# Side-chain chemistry of a minibinder against a CdiI immunity protein

The site on this target, a CdiI immunity protein domain-containing protein from Geodermatophilaceae, mixes aromatic and aliphatic side chains with carboxylates. A binder must cover the nonpolar surface while leaving the neighboring acids either solvated or suitably paired. All structures and outcomes described here are computed, and none has been measured in an experiment.

Target sequence: MALSLIAEVEALLYRHDPVGINFGDNPDEYRPEAESIVARLPRARSVDDVLALVHEEFVYWFDEDIAGPADRYEDIARDVWAAWLARPSSAS

Starting minibinder, 87 residues: MEKYIEKLKKSSDPKEAFDEVFREAIPEIFEIKKKDLPEAIKFLQEFIKILKDYYEKNKNDPNQGIDSVKQRLKFLFELLKALKKLQ

Folding the sequences together gives this model.
């Protein structure tokens, strides 16, 4: 269950490619970010919480210049929040 | 580490500069002390930014060795993340 959610977040991060490292042959490139994000999702109470934590994780991994502004992550946050809400567990 | 960034920015032959800096700086990073870890991380972030700019500007030119730059970017991103885990 957690591995499936991590894989789902990893794939959506790769699809969105917010930092430009999707080279087509490296689908696991965003795995560390996905793991960090999923670990923090139980504390999120809204999509706005997800936006903040996702942006914070990318700033942590890449610094502000590479990560960019928070609004770059709005679509990612929406997709991540939807994935979290759709998971088999009803706890959040 | 500033010396490596200056070399990358001033070089008239970007590919040769990337190779030279990669070969010289990476061994130095593997010997780095914990107190100097922030400097190594900052260097990797700057190097990544320079390589990403080069890749984006040249990715459609088959004569610019883009496959090599791509492999270096992959390695540098992975190294950056490994150093971040040590903090």
């Amino acid at each position: 269950m957690a591995l499936s959610l991590i894989a789902e977040v990893e794939a959506l991060l790769y699809r969105h490619d917010p930092v430009g490292i999707n080279f087509g042959d490296n689908p696991d490139e965003y795995r560390p970010e996905a793991e960090s994000i999923v670990a923090r999702l139980p504390r999120a109470r809204s999509v706005d919480d997800v936006l903040a934590l996702v942006h914070e994780e990318f700033v942590y991994w890449f610094d502000e210049d590479i990560a960019g502004p928070a609004d770059r992550y709005e679509d990612i946050a929406r997709d991540v929040w939807a994935a979290w809400l759709a998971r088999p567990s009803s706890a959040s | 580490m500033e010396k490596y960034i200056e070399k990358l920015k001033k070089s008239s032959d970007p590919k040769e500069a990337f190779d030279e800096v990669f070969r010289e700086a990476i061994p130095e990073i593997f010997e780095i002390k914990k107190k100097d870890l922030p400097e190594a991380i900052k260097f990797l972030q700057e190097f990544i930014k320079i390589l990403k700019d080069y890749y984006e500007k040249n990715k459609n030119d088959p004569n610019q060795g883009i496959d090599s730059v791509k492999q270096r970017l992959k390695f540098l991103f992975e190294l950056l993340k490994a150093l971040k885990k040590l903090q």

The binder meets the target through helices 3 and 4. Each mutant is made from the working design, the best sequence up to that point, and its mutations carry forward only if predicted binding improves.

## F to K at position 77

In silico, F to K at position 77 should sharply lower affinity. The binder's F77, on helix 4, rests against target I21 and F62, whereas the mutant cannot be placed reliably on the target. Burying a charge against these nonpolar residues is probably costly.

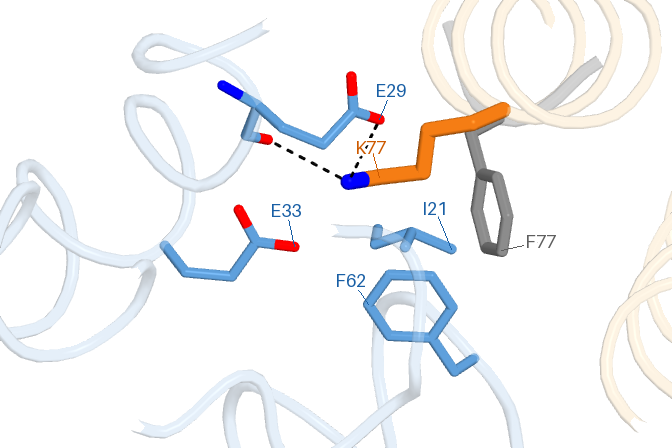
F to K at position 77, with the old side chain in gray, the new one in orange, and target I21, E29, E33 and F62 in blue. Here and below, any dashes link polar atoms that lie close in one sampled model; a bond that most other predictions lack is treated as absent in the text.

## Q to V at position 45 and K to R at position 74

Within the binder, Q to V at position 45 with K to R at position 74 leaves predicted affinity about the same. V45 keeps the contact with target D63 and adds target I66, which binder K49 releases. R74 loses target N26 but, like lysine, lies against target F23 and pairs with D25. Neither mutation is kept.

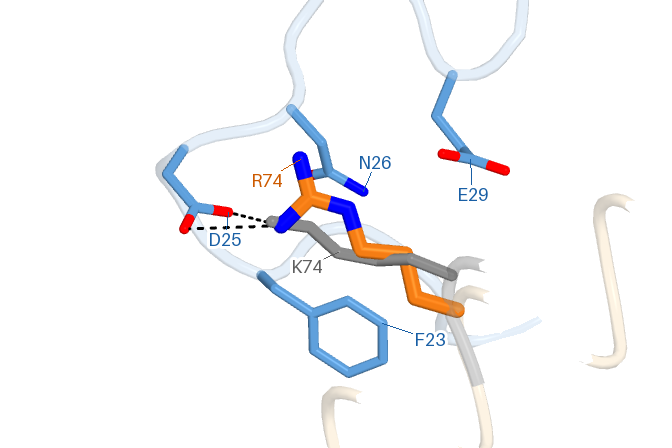
K to R at position 74, with target F23, D25, N26 and E29.

## K to I at position 84

K to I at position 84 gives a worse predicted binder. Both side chains contact target Y60 and W61 from the end of helix 4, but the hydrogen bonds between binder K84 and target Y60 disappear. Nonpolar contact alone seems not to compensate.

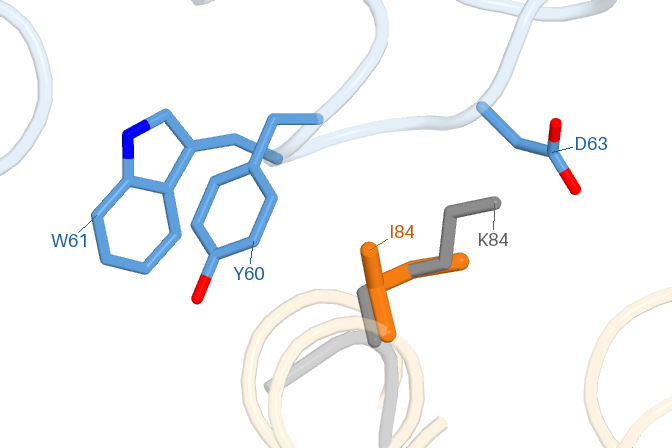
K to I at position 84, with the old binder overlaid on the new pose beside target Y60, W61 and D63.

## K to V at position 52

With K to V at position 52, the modelled interaction loses strength against the working design. Binder K52, on helix 3, hydrogen-bonds to the backbone of target V19, and the mutant has no dependable bound structure. Valine cannot make that bond and may be too short to offer another contact.

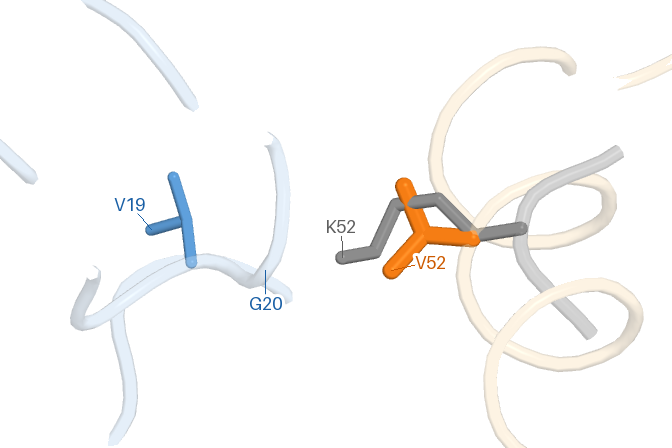
K to V at position 52, with target V19 and G20.

## E to D at position 78

In silico, E to D at position 78 should not appreciably alter affinity. Either acid sits close to target E29, so shortening the side chain presumably leaves any repulsion in place. The binder retains E78.

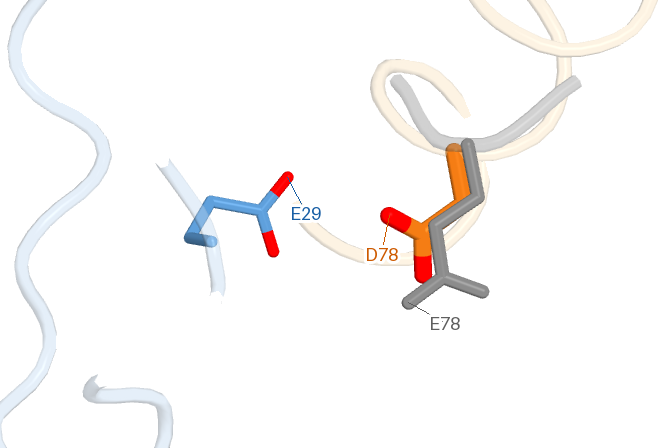
E to D at position 78, with target E29.

## K to V at position 81

Within the binder, K to V at position 81 decreases predicted affinity. K81 forms salt bridges with target E29 and E33, hydrogen-bonds to the E29 backbone, and lies against target W61 and F62. The mutant's placement is uncertain, plausibly because valine has neither the charge nor the reach for these contacts.

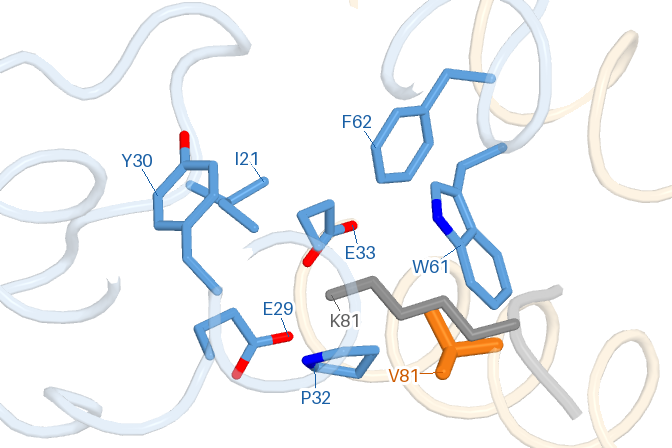
K to V at position 81, with target E29, E33, W61 and F62.

## K to R at position 81

K to R at position 81 gives a better predicted binder. Arginine preserves the lysine's interactions and also touches target P32. Elsewhere, binder F77 gains target V19, and binder Q45 loses target D63. The broad guanidinium group may suit this spot because it covers more surface while still pairing with the glutamates. This mutant becomes the working design.

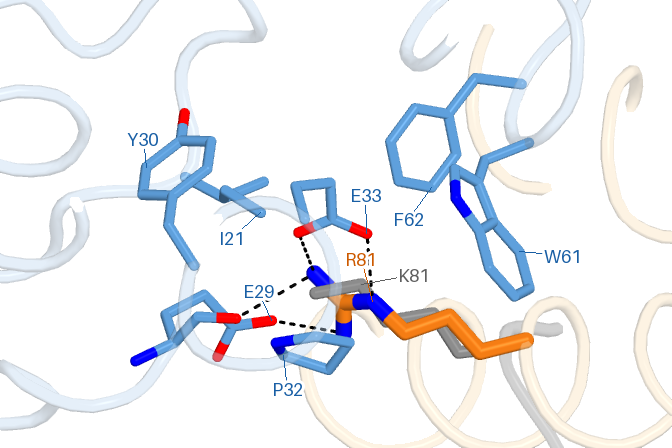
K to R at position 81, with target E29, P32, E33, W61 and F62.

## Q to L at position 45, F to L at position 77 and K to R at position 85

With Q to L at position 45, F to L at position 77 and K to R at position 85, the modelled interaction gains strength over the working design. Position 45 moves from target I66 to F62 and D63. L77 holds target I21 and trades V19 and F62 for E29. R85 only grazes target P32 and W61, whereas lysine rested on W61.

Binder K70 regains its starting salt bridge to target D25, while binder I48, K74 and R81 lose their packing against target I66, N26 and F62, respectively. The leucines may fit the nonpolar surface better, but no single mutation can be credited. All three carry forward.

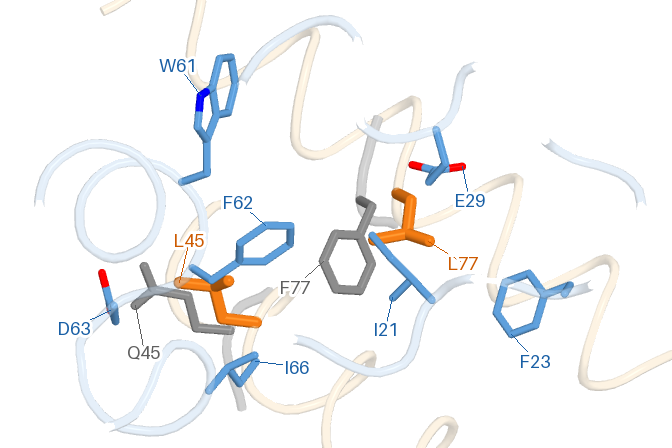
F to L at position 77 and Q to L at position 45, with target I21, E29, F62, D63 and I66.

## K to N at position 49 and K to R at position 70

In silico, K to N at position 49 with K to R at position 70 should leave affinity essentially unchanged. N49 still touches target I66 but gives up the salt bridge to target D65, suggesting that this pair is dispensable. R70 reproduces the lysine's contacts with target F23 and D25, and binder K52 picks up target G20. The working design stays as it is.

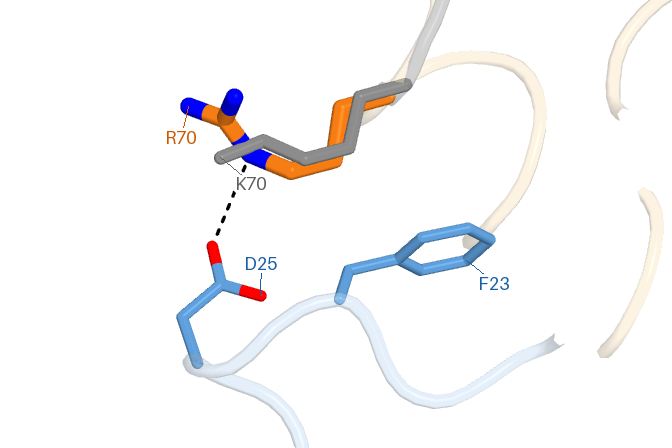
K to R at position 70, with target F23 and D25.

## I to V at position 29 and K to L at position 52

Within the binder, I to V at position 29 with K to L at position 52 increases predicted affinity. Position 52 exchanges its hydrogen bond to target V19 for nonpolar contact with target I21. Binder K49 loses its salt bridge to target D65, and binder L77 leaves target E29.

Leucine may reach surface that the shorter valine at position 52 could not. Binder position 29, on helix 2, has no persistent target contact before or after, although an indirect contribution remains possible. Both mutations are kept.

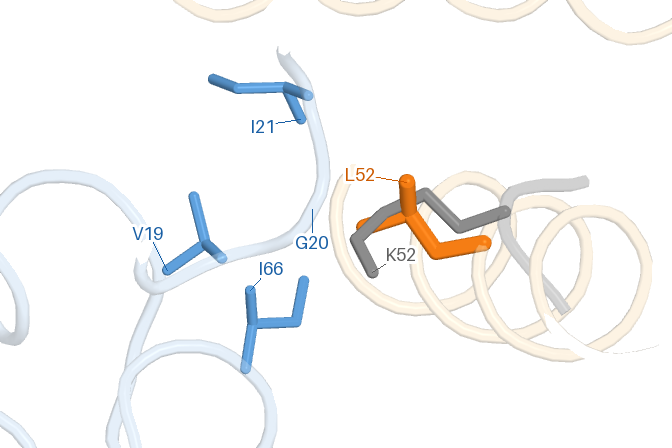
K to L at position 52, with target V19, G20, I21 and I66.

## I to Y at position 48

I to Y at position 48 gives a far worse predicted binder. I48 only brushes target I66, whereas tyrosine reaches target I21, and binder L52 loses its contact there. Binder K49 recovers its salt bridge to target D65, and binder L77 gains target E29 and F62. Despite these additions, the bulky ring probably disturbs the fit around target I21.

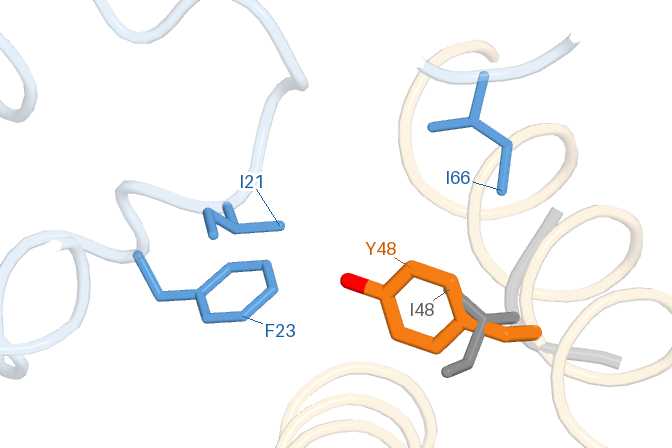
I to Y at position 48, with target I21, F23 and I66.

## K to E at position 70

With K to E at position 70, the modelled interaction is weaker than that of the working design. Glutamate still lies against target F23 but cannot pair with target D25, and an acid may be unfavorable near that carboxylate. Renewed contact between binder I48 and target I66 does not offset the change.

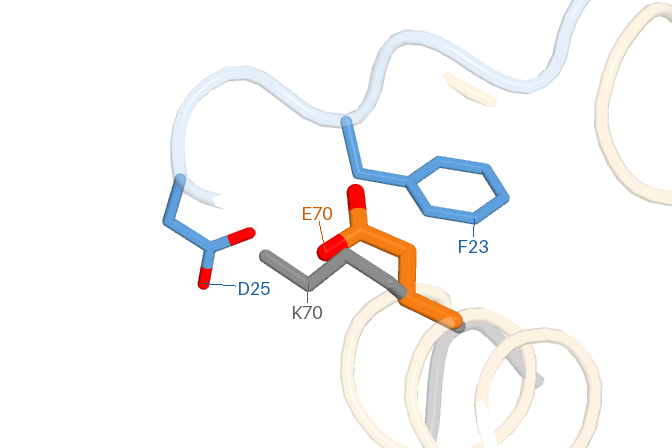
K to E at position 70, with target F23 and D25.

## K to I at position 74 and L to I at position 77

In silico, K to I at position 74 with L to I at position 77 should have little effect on affinity. I74 keeps target F23 without the salt bridge to D25, I77 keeps target I21, and binder I48 settles against target I66. Nonpolar contact may matter more than charge at position 74, although the mutations could offset each other. Neither is adopted.

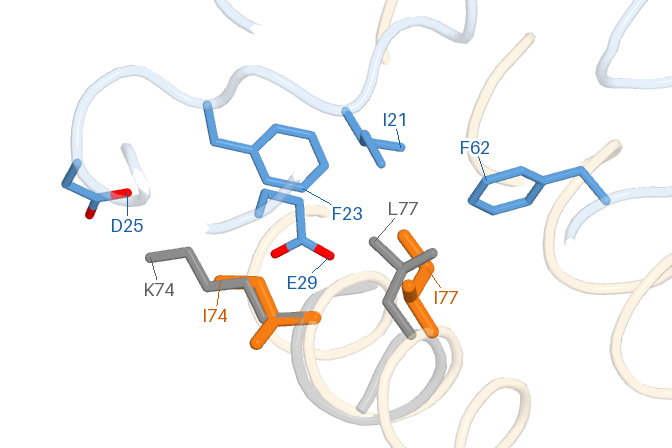
L to I at position 77 and K to I at position 74, with target I21, F23 and D25.

## L to Y at position 77, R to F at position 81 and Q to I at position 87

Within the binder, L to Y at position 77, R to F at position 81 and Q to I at position 87 together greatly decrease predicted affinity. Y77 retains target I21, adds E29 and F62, and hydrogen-bonds to target E33 and the E29 backbone. F81 covers target P32 and W61 but loses the arginine's polar bonds to E29 and E33. I87 loses a marginal contact with target Y60, and binder K70 no longer pairs with target D25. Removing the arginine is a plausible cause, though it is not isolated here.

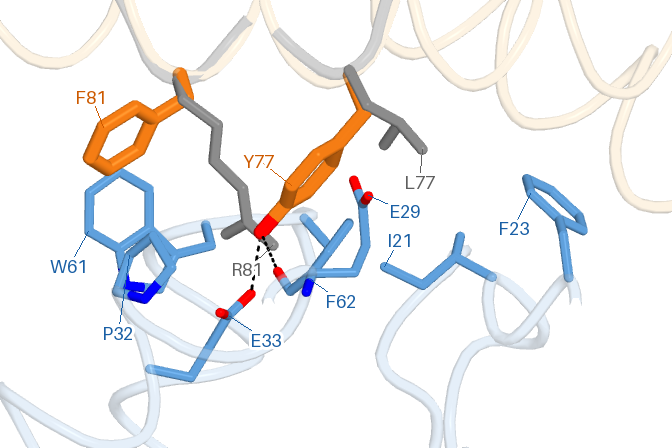
R to F at position 81 and L to Y at position 77, with target I21, E29, P32, E33, W61 and F62.

## K to Q at position 70

K to Q at position 70 brings no clear change in predicted binding. As in the glutamate mutant, contact with target F23 persists, the salt bridge to target D25 disappears, and binder I48 gains target I66. The comparison suggests that glutamate's penalty comes from its negative charge more than from the lost bridge. The binder retains K70.

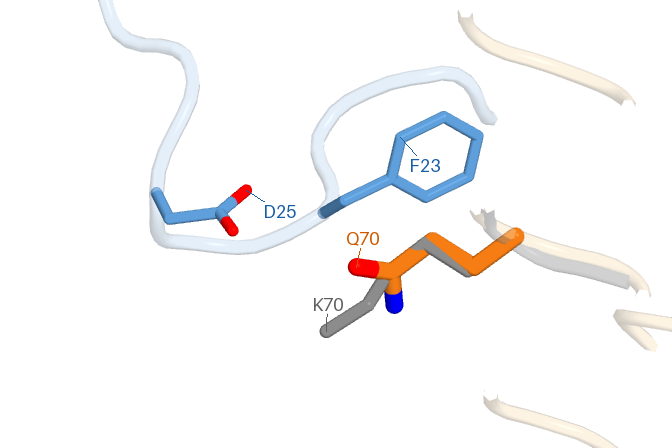
K to Q at position 70, with target F23 and D25.

## Y to F at position 55, L to K at position 77 and R to E at position 81

With Y to F at position 55, L to K at position 77 and R to E at position 81, the modelled interaction is far weaker than that of the working design. F55 preserves contact with target F23. K77 touches target I21 and F62 and takes over the salt bridges to E29 and E33 and the hydrogen bond to the E29 backbone. E81 stays against target P32 and W61 but brings a negative charge close to E33.

Binder L52 also loses target I21, and binder K70 its pairing with target D25. Repulsion at position 81 and charge burial at position 77 probably both contribute.

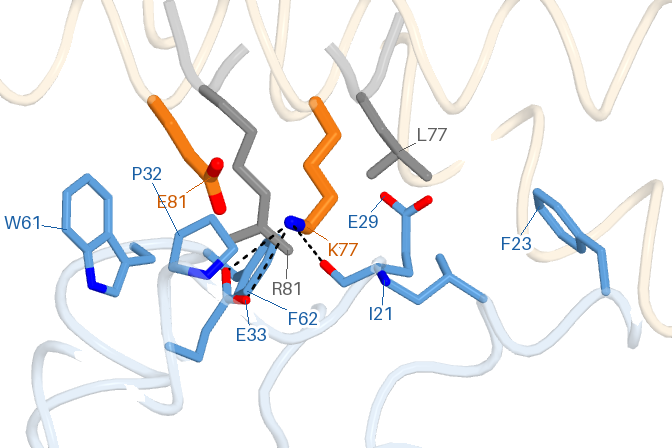
R to E at position 81 and L to K at position 77, with target I21, E29, P32, E33, W61 and F62.

## The final design and what the target favors

The best design combines I to V at position 29, Q to L at position 45, K to L at position 52, F to L at position 77, K to R at position 81 and K to R at position 85. Its predicted binding is far better than that of the starting design, and its interface is modelled with confidence.

Final sequence: MEKYIEKLKKSSDPKEAFDEVFREAIPEVFEIKKKDLPEAIKFLLEFIKILLDYYEKNKNDPNQGIDSVKQRLKFLLELLRALKRLQ

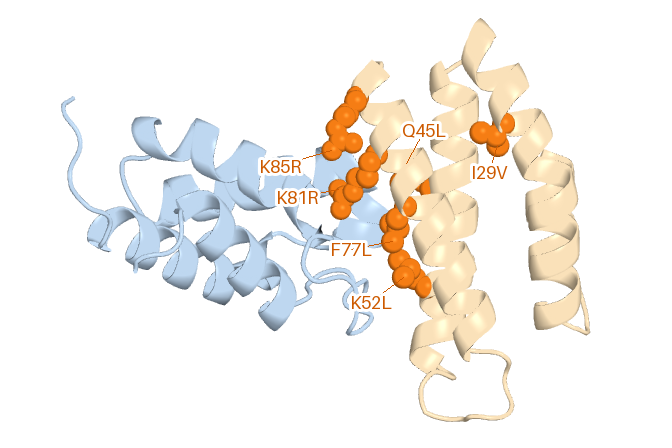
The final complex, with the target in pale blue, the binder in pale orange, and side chains that differ from the start as orange spheres.

The predictions favor medium-sized aliphatic side chains over the target's nonpolar surface, with binder L52 and L77 on target I21 and binder L45 and L80 on target F62. Binder Y55, K70, L73 and K74 surround target F23. Salt bridges from binder positions 49, 70 and 74 appear replaceable by neutral contacts.

Long, positively charged side chains are favored where they both pack and form polar bonds. Arginine does best among the residues tried at position 81, pairing with target E29 and E33 while covering P32 and W61. Lysine at position 84 lies against target Y60 and W61 and hydrogen-bonds to Y60.

The predictions disfavor lysine at binder position 77, a bulky ring at 48, valine at 52 or 81, isoleucine at 84, and an acid at 70 or, probably, 81. Added contacts appear to be of little use when they displace the packing on target I21 or come at the expense of the binder's R81.